The target is an Imm33-like domain-containing protein from Gammaproteobacteria.

Target sequence, possibly one domain of the protein: MTKEQILLCEKYSTEYYGIDFDQKVGIALQTLESEPLHALRHVDEKGTSGWFIWGGEFKDDSEFFQSLCGVHLHKYCPHILKYLALKPGYRIMIDRKGFEDIWFDNELIS

Starting nanobody, numbered sequentially along its chain: QVQLVESGGGLVQAEGSLRLSCLVSGDIGSIILAGWYRQAPGKQREFVARIGFFGGTKYADSVRGRFTISKDNSKKTLYLQMGSLQPEDTAVYYCRLLSLRAYWGQGTQVTVSS

Predicted structure:
């Protein structure tokens, strides 16, 4: 998994910015069967990586995201793991058929 | 159409207090990160405070201990309680909300007189 993360960062010509074992992500667990899978990374704060992950439609719901330690992601969303070394500012849209759209968005880090 | 409306600004004497509010109208989605920024005349916009989806906060050094950011998810409202105000706090204050994209308010003037 670390090798895949390094190769991905090289592909997009960006620095490796991993998450620590105990850092948390926001994840909409009930949505992960829906495609495409989405993620975005905003500036972090204490104890969080800044990553937010969901599938399909983004909803206006104060319970939409759950907090999950990054160490547990492999159980819920293994397909996202190789992207999580992208630095704050990156957005991800992928599906299980090989579609991949990754871009940087300054609005996430302002 | 999404709009952010700040209120609570105005003129206050030094050492006074103000409470700014930022109300969301429209369908913005889940708010992942929310914050306050300010811009004094002739200066660049600077970060003041932010609050995350799970409640974690961060403050600029110049306001730590004097300002408190909070939110009310049910009312879709972001707050900034400003205490011990000084003339150096004079600025237009903007709320910023991040959902799928960033949204900015129009700004509210805060003027602190000696």
């Amino acid at each position: 998994m670390t090798k895949e993360q390094i190769l991905l960062c090289e592909k997009y010509s960006t620095e490796y910015y991993g998450i620590d074992f105990d850092q948390k992500v926001g994840i909409a667990l009930q949505t992960l069967e829906s495609e495409p899978l989405h993620a975005l990374r905003h500036v972090d704060e204490k104890g969080t990586s800044g990553w937010f992950i969901w599938g399909g439609e983004f909803k206006d719901d104060s319970e939409f995201f759950q907090s999950l330690c990054g160490v547990h992601l492999h159980k819920y969303c293994p397909h996202i793991l190789k992207y999580l070394a992208l630095k704050p500012g990156y957005r991800i849209m992928i599906d299980r058929k090989g579609f991949e759209d990754i871009w940087f968005d300054n609005e996430l880090i302002s | 159409q999404v709009q952010l409306v700040e209120s609570g600004g105005g003129l206050v004497q030094a050492e006074g207090s103000l409470r700014l509010s930022c109300l969301v109208s429209g369908d913005i989605g889940s708010i992942i990160l929310a914050g306050w920024y300010r811009q004094a005349p002739g200066k660049q916009r600077e970060f003041v405070a932010r609050i995350g989806f799970f409640g974690g906060t961060k403050y600029a050094d110049s306001v730590r201990g004097r300002f408190t950011i909070s939110k009310d998810n049910s009312k879709k409202t972001l707050y900034l309680q400003m205490g011990s105000l000084q003339p150096e706090d004079t600025a237009v204050y903007y709320c910023r909300l991040l959902s799928l994209r960033a949204y900015w308010g129009q700004g509210t003037q805060v003027t602190v007189s000696s």

All structures and binding effects described here were predicted by computer, and none was measured in a lab.

Round 1 tried Gly29Asp in the nanobody's CDR1, and predicted binding was much weaker. The glycine had only grazed the target's Phe58, Lys59 and Asp60. The aspartate leaned on Phe58, while the binder's Leu98 lost touch with target His42. A negative charge may have been unwelcome in a loop facing the acidic Asp60, especially as the binder's Asp27 was already close to it. The starting design remained the template, the best design so far and the base for the next swap.

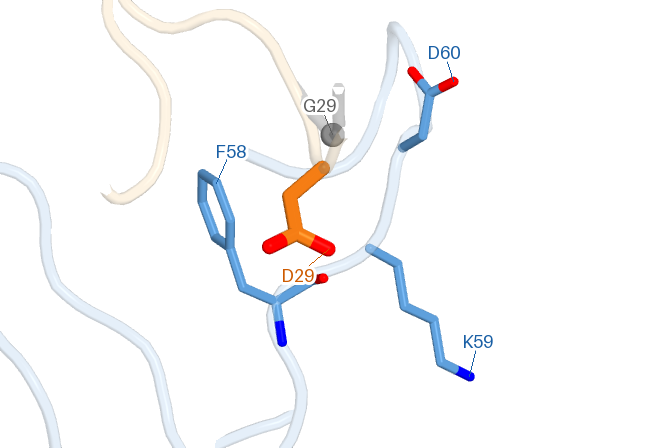
Gly29Asp beside target Phe58, Lys59 and Asp60, with the old side chain in gray, the new one in orange and target residues in blue. These views use one predicted model apiece and draw its polar contacts as dashes; only those that persist from model to model count as bonds in the text.

Round 2 made Ser99Leu in CDR3, which was predicted to diminish binding sharply. The serine had brushed target Leu40 and Phe58, and the larger leucine managed only a faint contact with Leu40. The main changes came in CDR1, where the binder's Ser30 lost its contact with target Phe58 and its hydrogen bonds to the Lys59 backbone. Binder Ile28 and Gly29 picked up target Asp60, and binder Phe54 reached target Thr48, but the extra bulk seems to have unsettled a better arrangement.

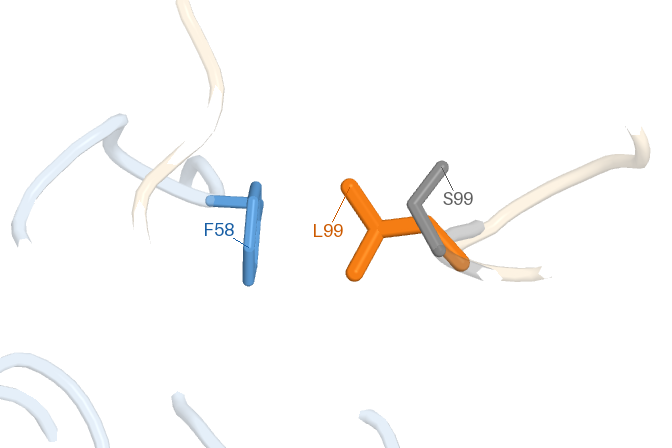
Ser99Leu, shown with target Phe58.

With Gly29Met in round 3, the modelled interaction got weaker. Unlike glycine, methionine lay against target Asp60, Asp61 and Ser62, and its backbone hydrogen-bonded to Asp60. Neighbouring contacts shifted, however. Binder Ser30 traded its backbone-to-backbone bond with target Lys59 for a bond to Asp60, binder Ile32 left target Phe58, and binder Phe54 moved from target Gly26 to Lys24 and Val25. Making room for a side chain here may have cost more than it brought in.

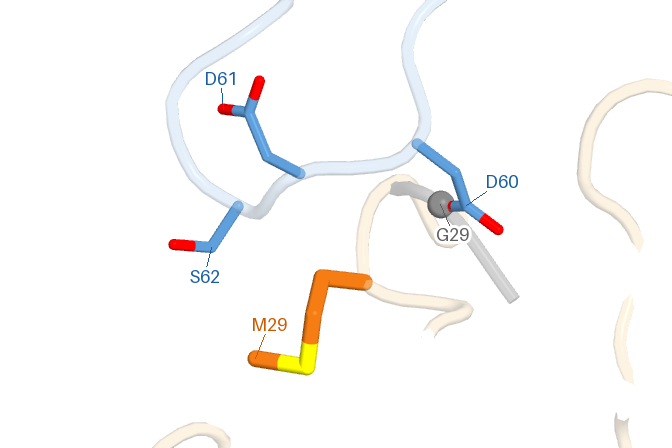
Gly29Met near target Asp60, Asp61 and Ser62, with the old binder laid onto the new pose.

Round 4 combined Phe54Ser in CDR2 with Ser99Leu, and predicted affinity was far lower. The binder's Phe54 had rested against target Gly26, Phe52, Phe65, Gln66 and Ser67, a broad surface that serine is too small to cover. The variant could not be placed reliably on the target, so its contacts were unknown. Losing the ring was a plausible cause, but Ser99Leu had already done badly alone.

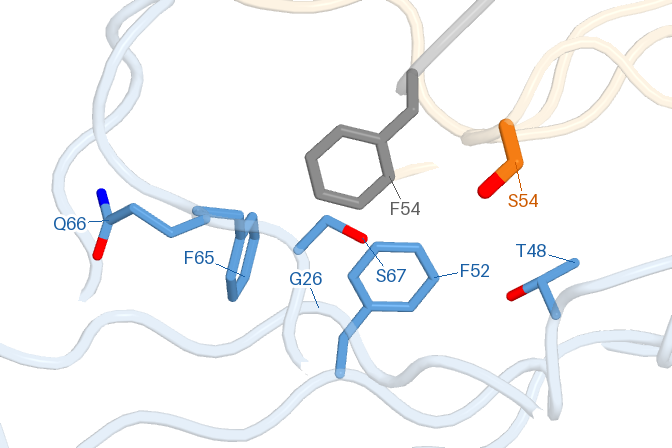
Phe54Ser, shown with target Gly26, Thr48, Phe52, Phe65, Gln66 and Ser67.

Round 5 tried Phe53Tyr in CDR2, and predicted binding was stronger. Tyrosine kept the ring's contacts with target Phe52 and Phe65 and added hydrogen bonds to the backbone of target Ser62, Phe64 and Phe65. The two side chains differ only by a hydroxyl, so the likely benefit was a polar anchor gained with no sacrifice of aromatic packing. Binder Ser30 did lose its backbone-to-backbone bond with target Lys59. This design became the template.

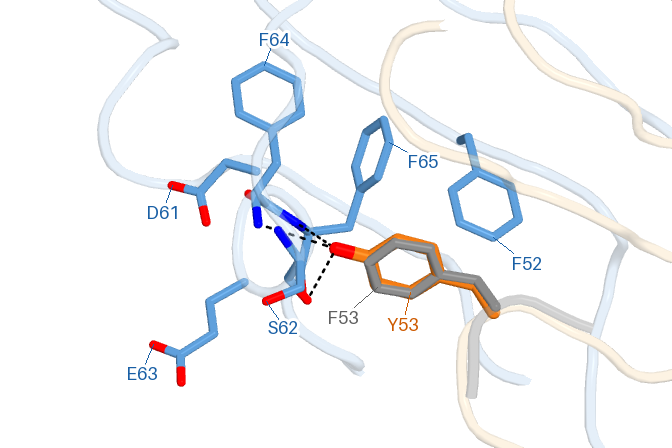
Phe53Tyr among target Phe52, Asp61, Ser62, Glu63, Phe64 and Phe65.

In round 6, Ser30Tyr/Lys58His, in CDR1 and CDR2, made the modelled interaction much weaker. The binder's Ser30 had touched target Phe58 and hydrogen-bonded to the backbone of Lys59 and Asp61. Tyrosine spread across Phe58, Lys59, Phe64 and Phe65 but kept only the Lys59 bond. The binder's Lys58 had lain against target Glu45, whereas histidine found no consistent partner. Crowding at position 30 or the loss of a positive charge near the glutamate could each have been responsible.

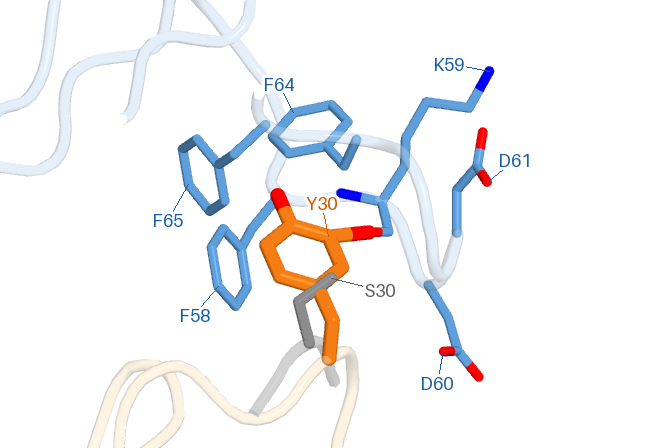
Ser30Tyr, shown with target Phe58, Lys59, Asp60, Asp61, Phe64 and Phe65.

Ser99Thr, the swap in round 7, was predicted to diminish binding. Serine's slight contacts with target Leu40 and Phe58 gave way to no lasting contact at all, although binder Ile32 gained one with target His42. These small changes did not explain the result well. Together with the leucine variant, it suggested that this spot in CDR3 had little room for anything larger than serine.

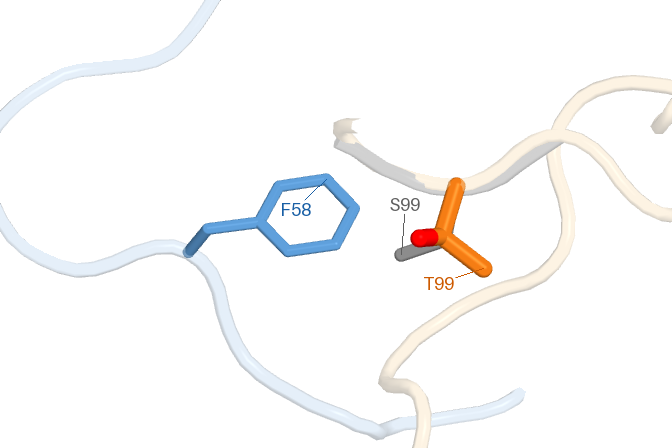
Ser99Thr, shown with target Phe58.

Round 8 paired Tyr53Phe with Leu100Gln in CDR3, and predicted affinity was lower. Phenylalanine still met target Phe52 and Phe65, but the three backbone partners of the tyrosine were lost. Glutamine preserved the leucine's contacts with target Trp54 and Phe58 and its backbone bond to Arg91. Elsewhere, binder Phe54 parted from target Phe65, and binder Ala102 lost its backbone bond to target Glu107. Undoing round 5 could have been enough to explain the drop, leaving the glutamine's effect unclear.

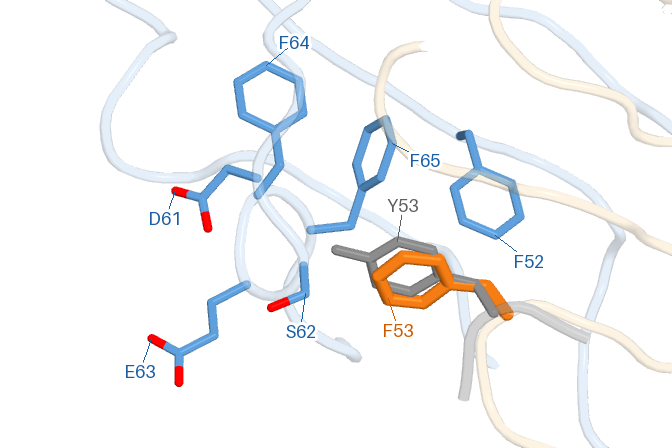
Tyr53Phe among target Phe52, Asp61, Ser62, Glu63, Phe64 and Phe65.

Round 9 brought Tyr53Leu/Ser99Gly, and predicted binding was far weaker. No dependable model of the complex emerged. Leucine lacks both the ring that had met target Phe52 and Phe65 and the hydroxyl suited to the nearby backbone. Glycine at position 99 removed little direct contact but may have loosened CDR3. The two effects could not be separated.

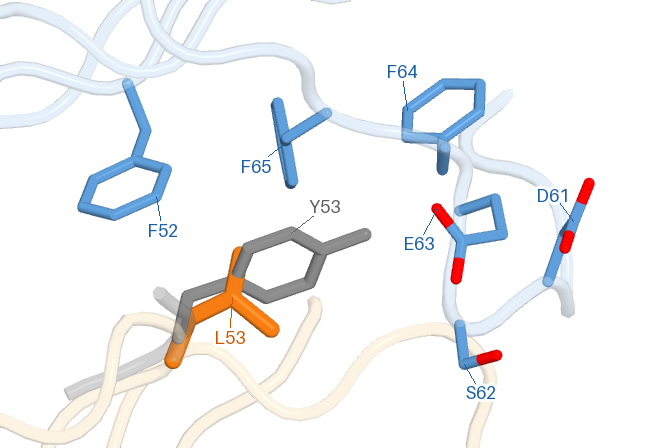
Tyr53Leu, shown with target Phe52, Asp61, Ser62, Glu63, Phe64 and Phe65.

For Gly29Lys/Arg50Gln in round 10, the modelled interaction got weaker. Lysine settled against target Phe58, Lys59 and Asp60, much more contact than glycine had made, though it formed no salt bridge. In CDR2, Arg50 had touched target Val43 and made a salt bridge with Glu45, and the shorter, neutral glutamine only skimmed Glu45. The lost charge pair was a reasonable suspect, but so was another side chain at position 29.

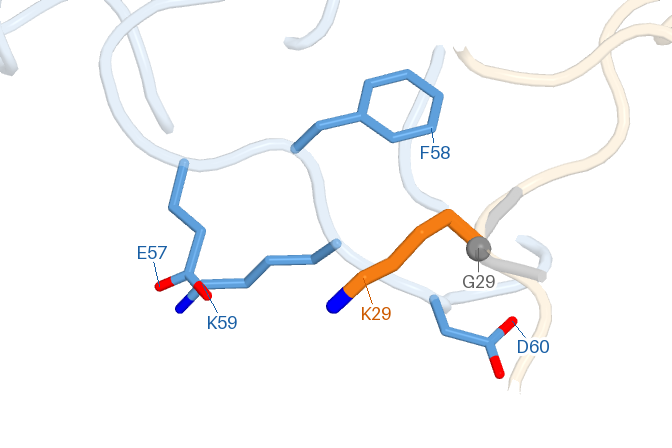
Gly29Lys beside target Glu57, Phe58, Lys59 and Asp60.

Round 11 tested Gly29Ser, and predicted affinity was lower. Glycine had been in light contact with target Phe58 and Asp60, and serine just reached Asp60. Binder Ile32 gained target His42, but the salt bridge between the binder's framework Lys76 and target Asp60 disappeared. Acidic, hydrophobic, basic and small polar replacements had now all appeared in designs predicted to bind less well. That pattern hinted that CDR1 relied on glycine's tiny size or its backbone freedom.

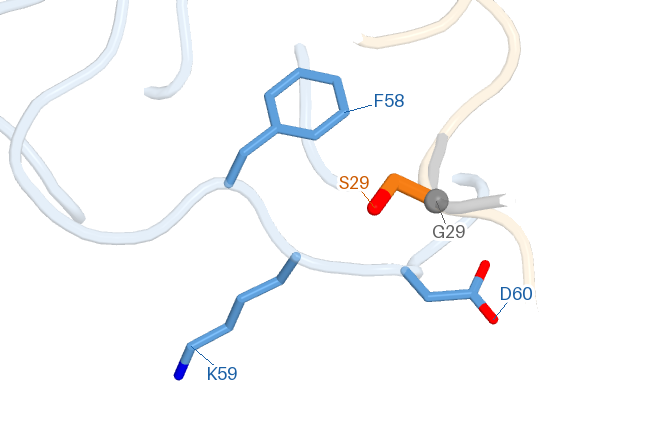
Gly29Ser beside target Phe58, Lys59 and Asp60.

Round 12 made Arg96Lys at the base of CDR3, a swap predicted to boost binding. Arginine had hydrogen-bonded to the backbone of target Glu107 and rested against Ser110, the last residue of the target sequence. Lysine kept that bond, added a salt bridge to Glu107, and bonded to both the backbone and side chain of Ser110. Target Glu107 also gained a hydrogen bond from binder Trp104 while losing one from binder Ala102. Since the charge was unchanged, lysine's compact tip probably fitted these polar groups better than arginine's broad, flat one. Lys96 joined Tyr53 in the template.

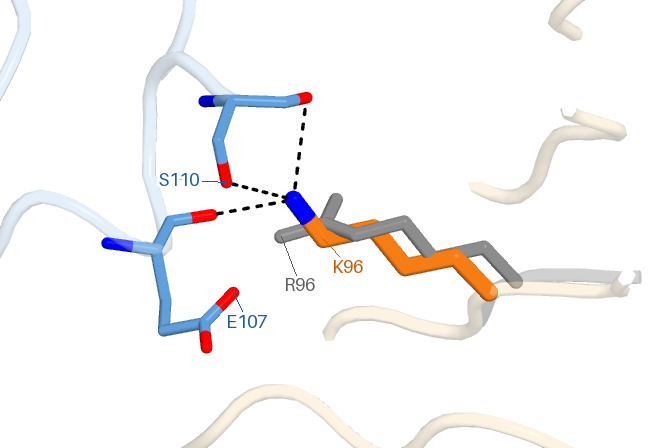
Arg96Lys with target Glu107 and Ser110.

With Tyr53Arg/Phe54Ile in round 13, predicted binding was much weaker. The variant had no trustworthy placement on the target, so new contacts could not be read. Both of the original CDR2 rings had lain against target Phe52 and Phe65. Arginine would bring a charge to that hydrophobic patch, and isoleucine offers less flat surface than phenylalanine. Removing both rings probably dismantled the patch, though neither swap was tested alone.

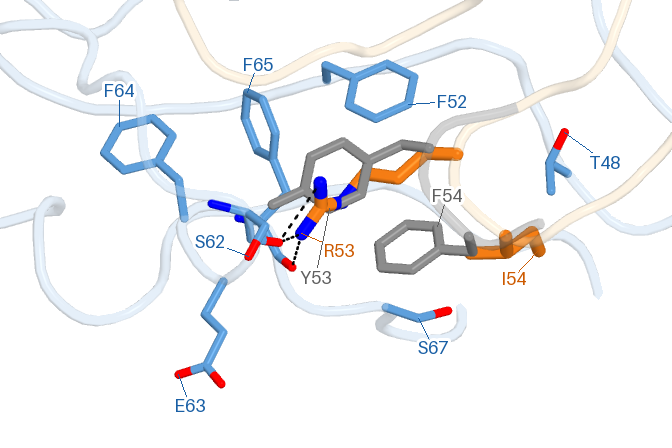
Tyr53Arg/Phe54Ile, shown with target Thr48, Phe52, Ser62, Glu63, Phe64, Phe65 and Ser67.

Round 14 changed CDR3 with Leu98Pro/Arg101Lys, and predicted affinity fell steeply. Here too the modelled complex was too uncertain to interpret. Leu98 had nestled against target His42 and Leu108, while Arg101 had hardly reached target Arg91. Proline restricts the backbone and removes a hydrogen-bond donor, which made it a likelier culprit than the conservative lysine, but the pairing left that unproven.

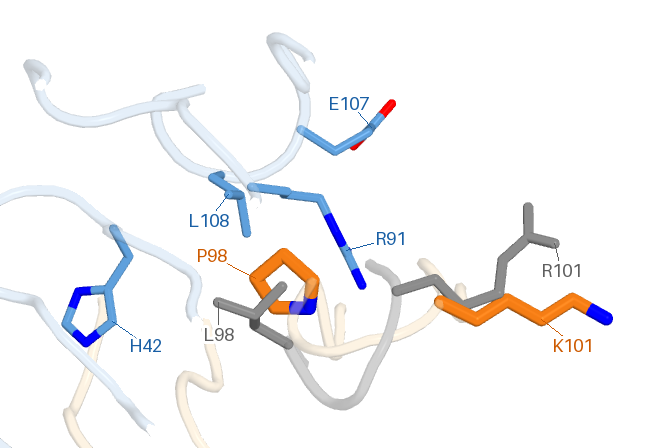
Leu98Pro/Arg101Lys, shown with target His42, Arg91, Glu107 and Leu108.

Round 15 tried Ser30Thr/Leu98Met, and the modelled interaction got weaker. Threonine kept serine's contact with target Phe58 and its bonds to the Lys59 and Asp61 backbone, and it also reached Phe65. Methionine held on to target Leu108 but exchanged His42 for Glu107, and the salt bridge from binder Lys96 to Glu107 was lost. The contacts pointed toward methionine disturbing that corner of the interface, although the swaps were not tested separately.

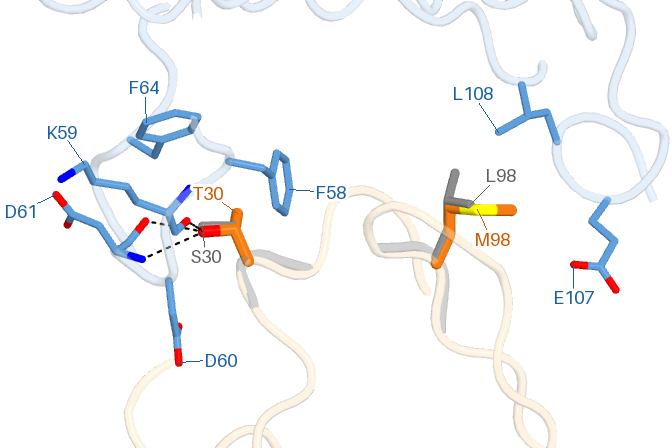
Ser30Thr/Leu98Met with target Phe58, Lys59, Asp60, Asp61, Phe64, Glu107 and Leu108.

In round 16, Ser30Thr/Arg101Tyr was predicted to boost binding. Threonine again retained serine's contacts and added target Phe65, plausibly through its extra methyl group. Tyrosine at position 101, like the arginine before it, only grazed target Arg91, though it did remove a positive charge near that positive residue. Either swap, or both, could have supplied the gain, and both were carried forward.

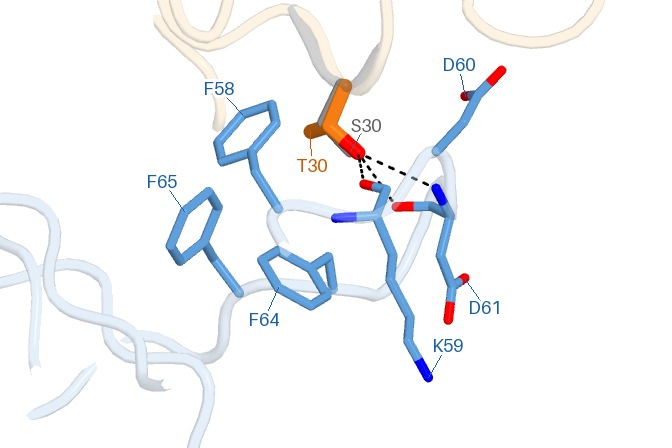
Ser30Thr, shown with target Phe58, Lys59, Asp60, Asp61, Phe64 and Phe65.

That design was the best of the run. It carried Ser30Thr/Phe53Tyr/Arg96Lys/Arg101Tyr, its interface was modelled with confidence, and its predicted binding was much stronger than that of the starting nanobody.

Final sequence: QVQLVESGGGLVQAEGSLRLSCLVSGDIGTIILAGWYRQAPGKQREFVARIGYFGGTKYADSVRGRFTISKDNSKKTLYLQMGSLQPEDTAVYYCKLLSLYAYWGQGTQVTVSS

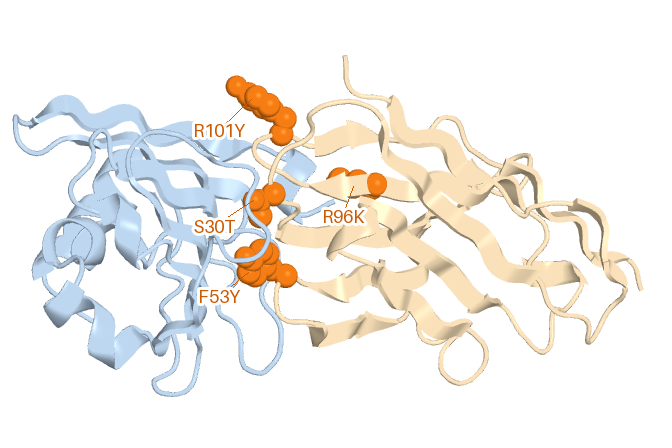
The final complex, with the target in pale blue, the binder in pale orange and the side chains that differ from the start as orange spheres.

For this target, the predictions favor hydrophobic cover of its Phe52, Phe58 and Phe65, edged with well-placed hydrogen bonds. On the binder, that means aromatic rings at 53 and 54, with tyrosine at 53 to reach the target backbone, and a small hydroxyl side chain such as threonine at 30. Binder Ile32 and Leu100, kept from the start, complete this cover, while Leu98 sits against target His42 and Leu108. The target's acidic residues are best met with positive charges: binder Lys96 at Glu107 and Ser110, Arg50 and Lys58 at Glu45, and Lys76 at Asp60. Support is clearest for Tyr53 and Lys96, which each raised predicted affinity as single swaps.

The predictions argue against replacing the binder's Gly29 or enlarging its Ser99, even though both make little contact. On the less direct evidence of paired swaps, they also disfavor removing the CDR2 rings, placing a bulky residue at 30, or exchanging Leu98 for proline or methionine. Extra contacts tended to accompany stronger predicted binding when the surrounding interactions stayed largely intact.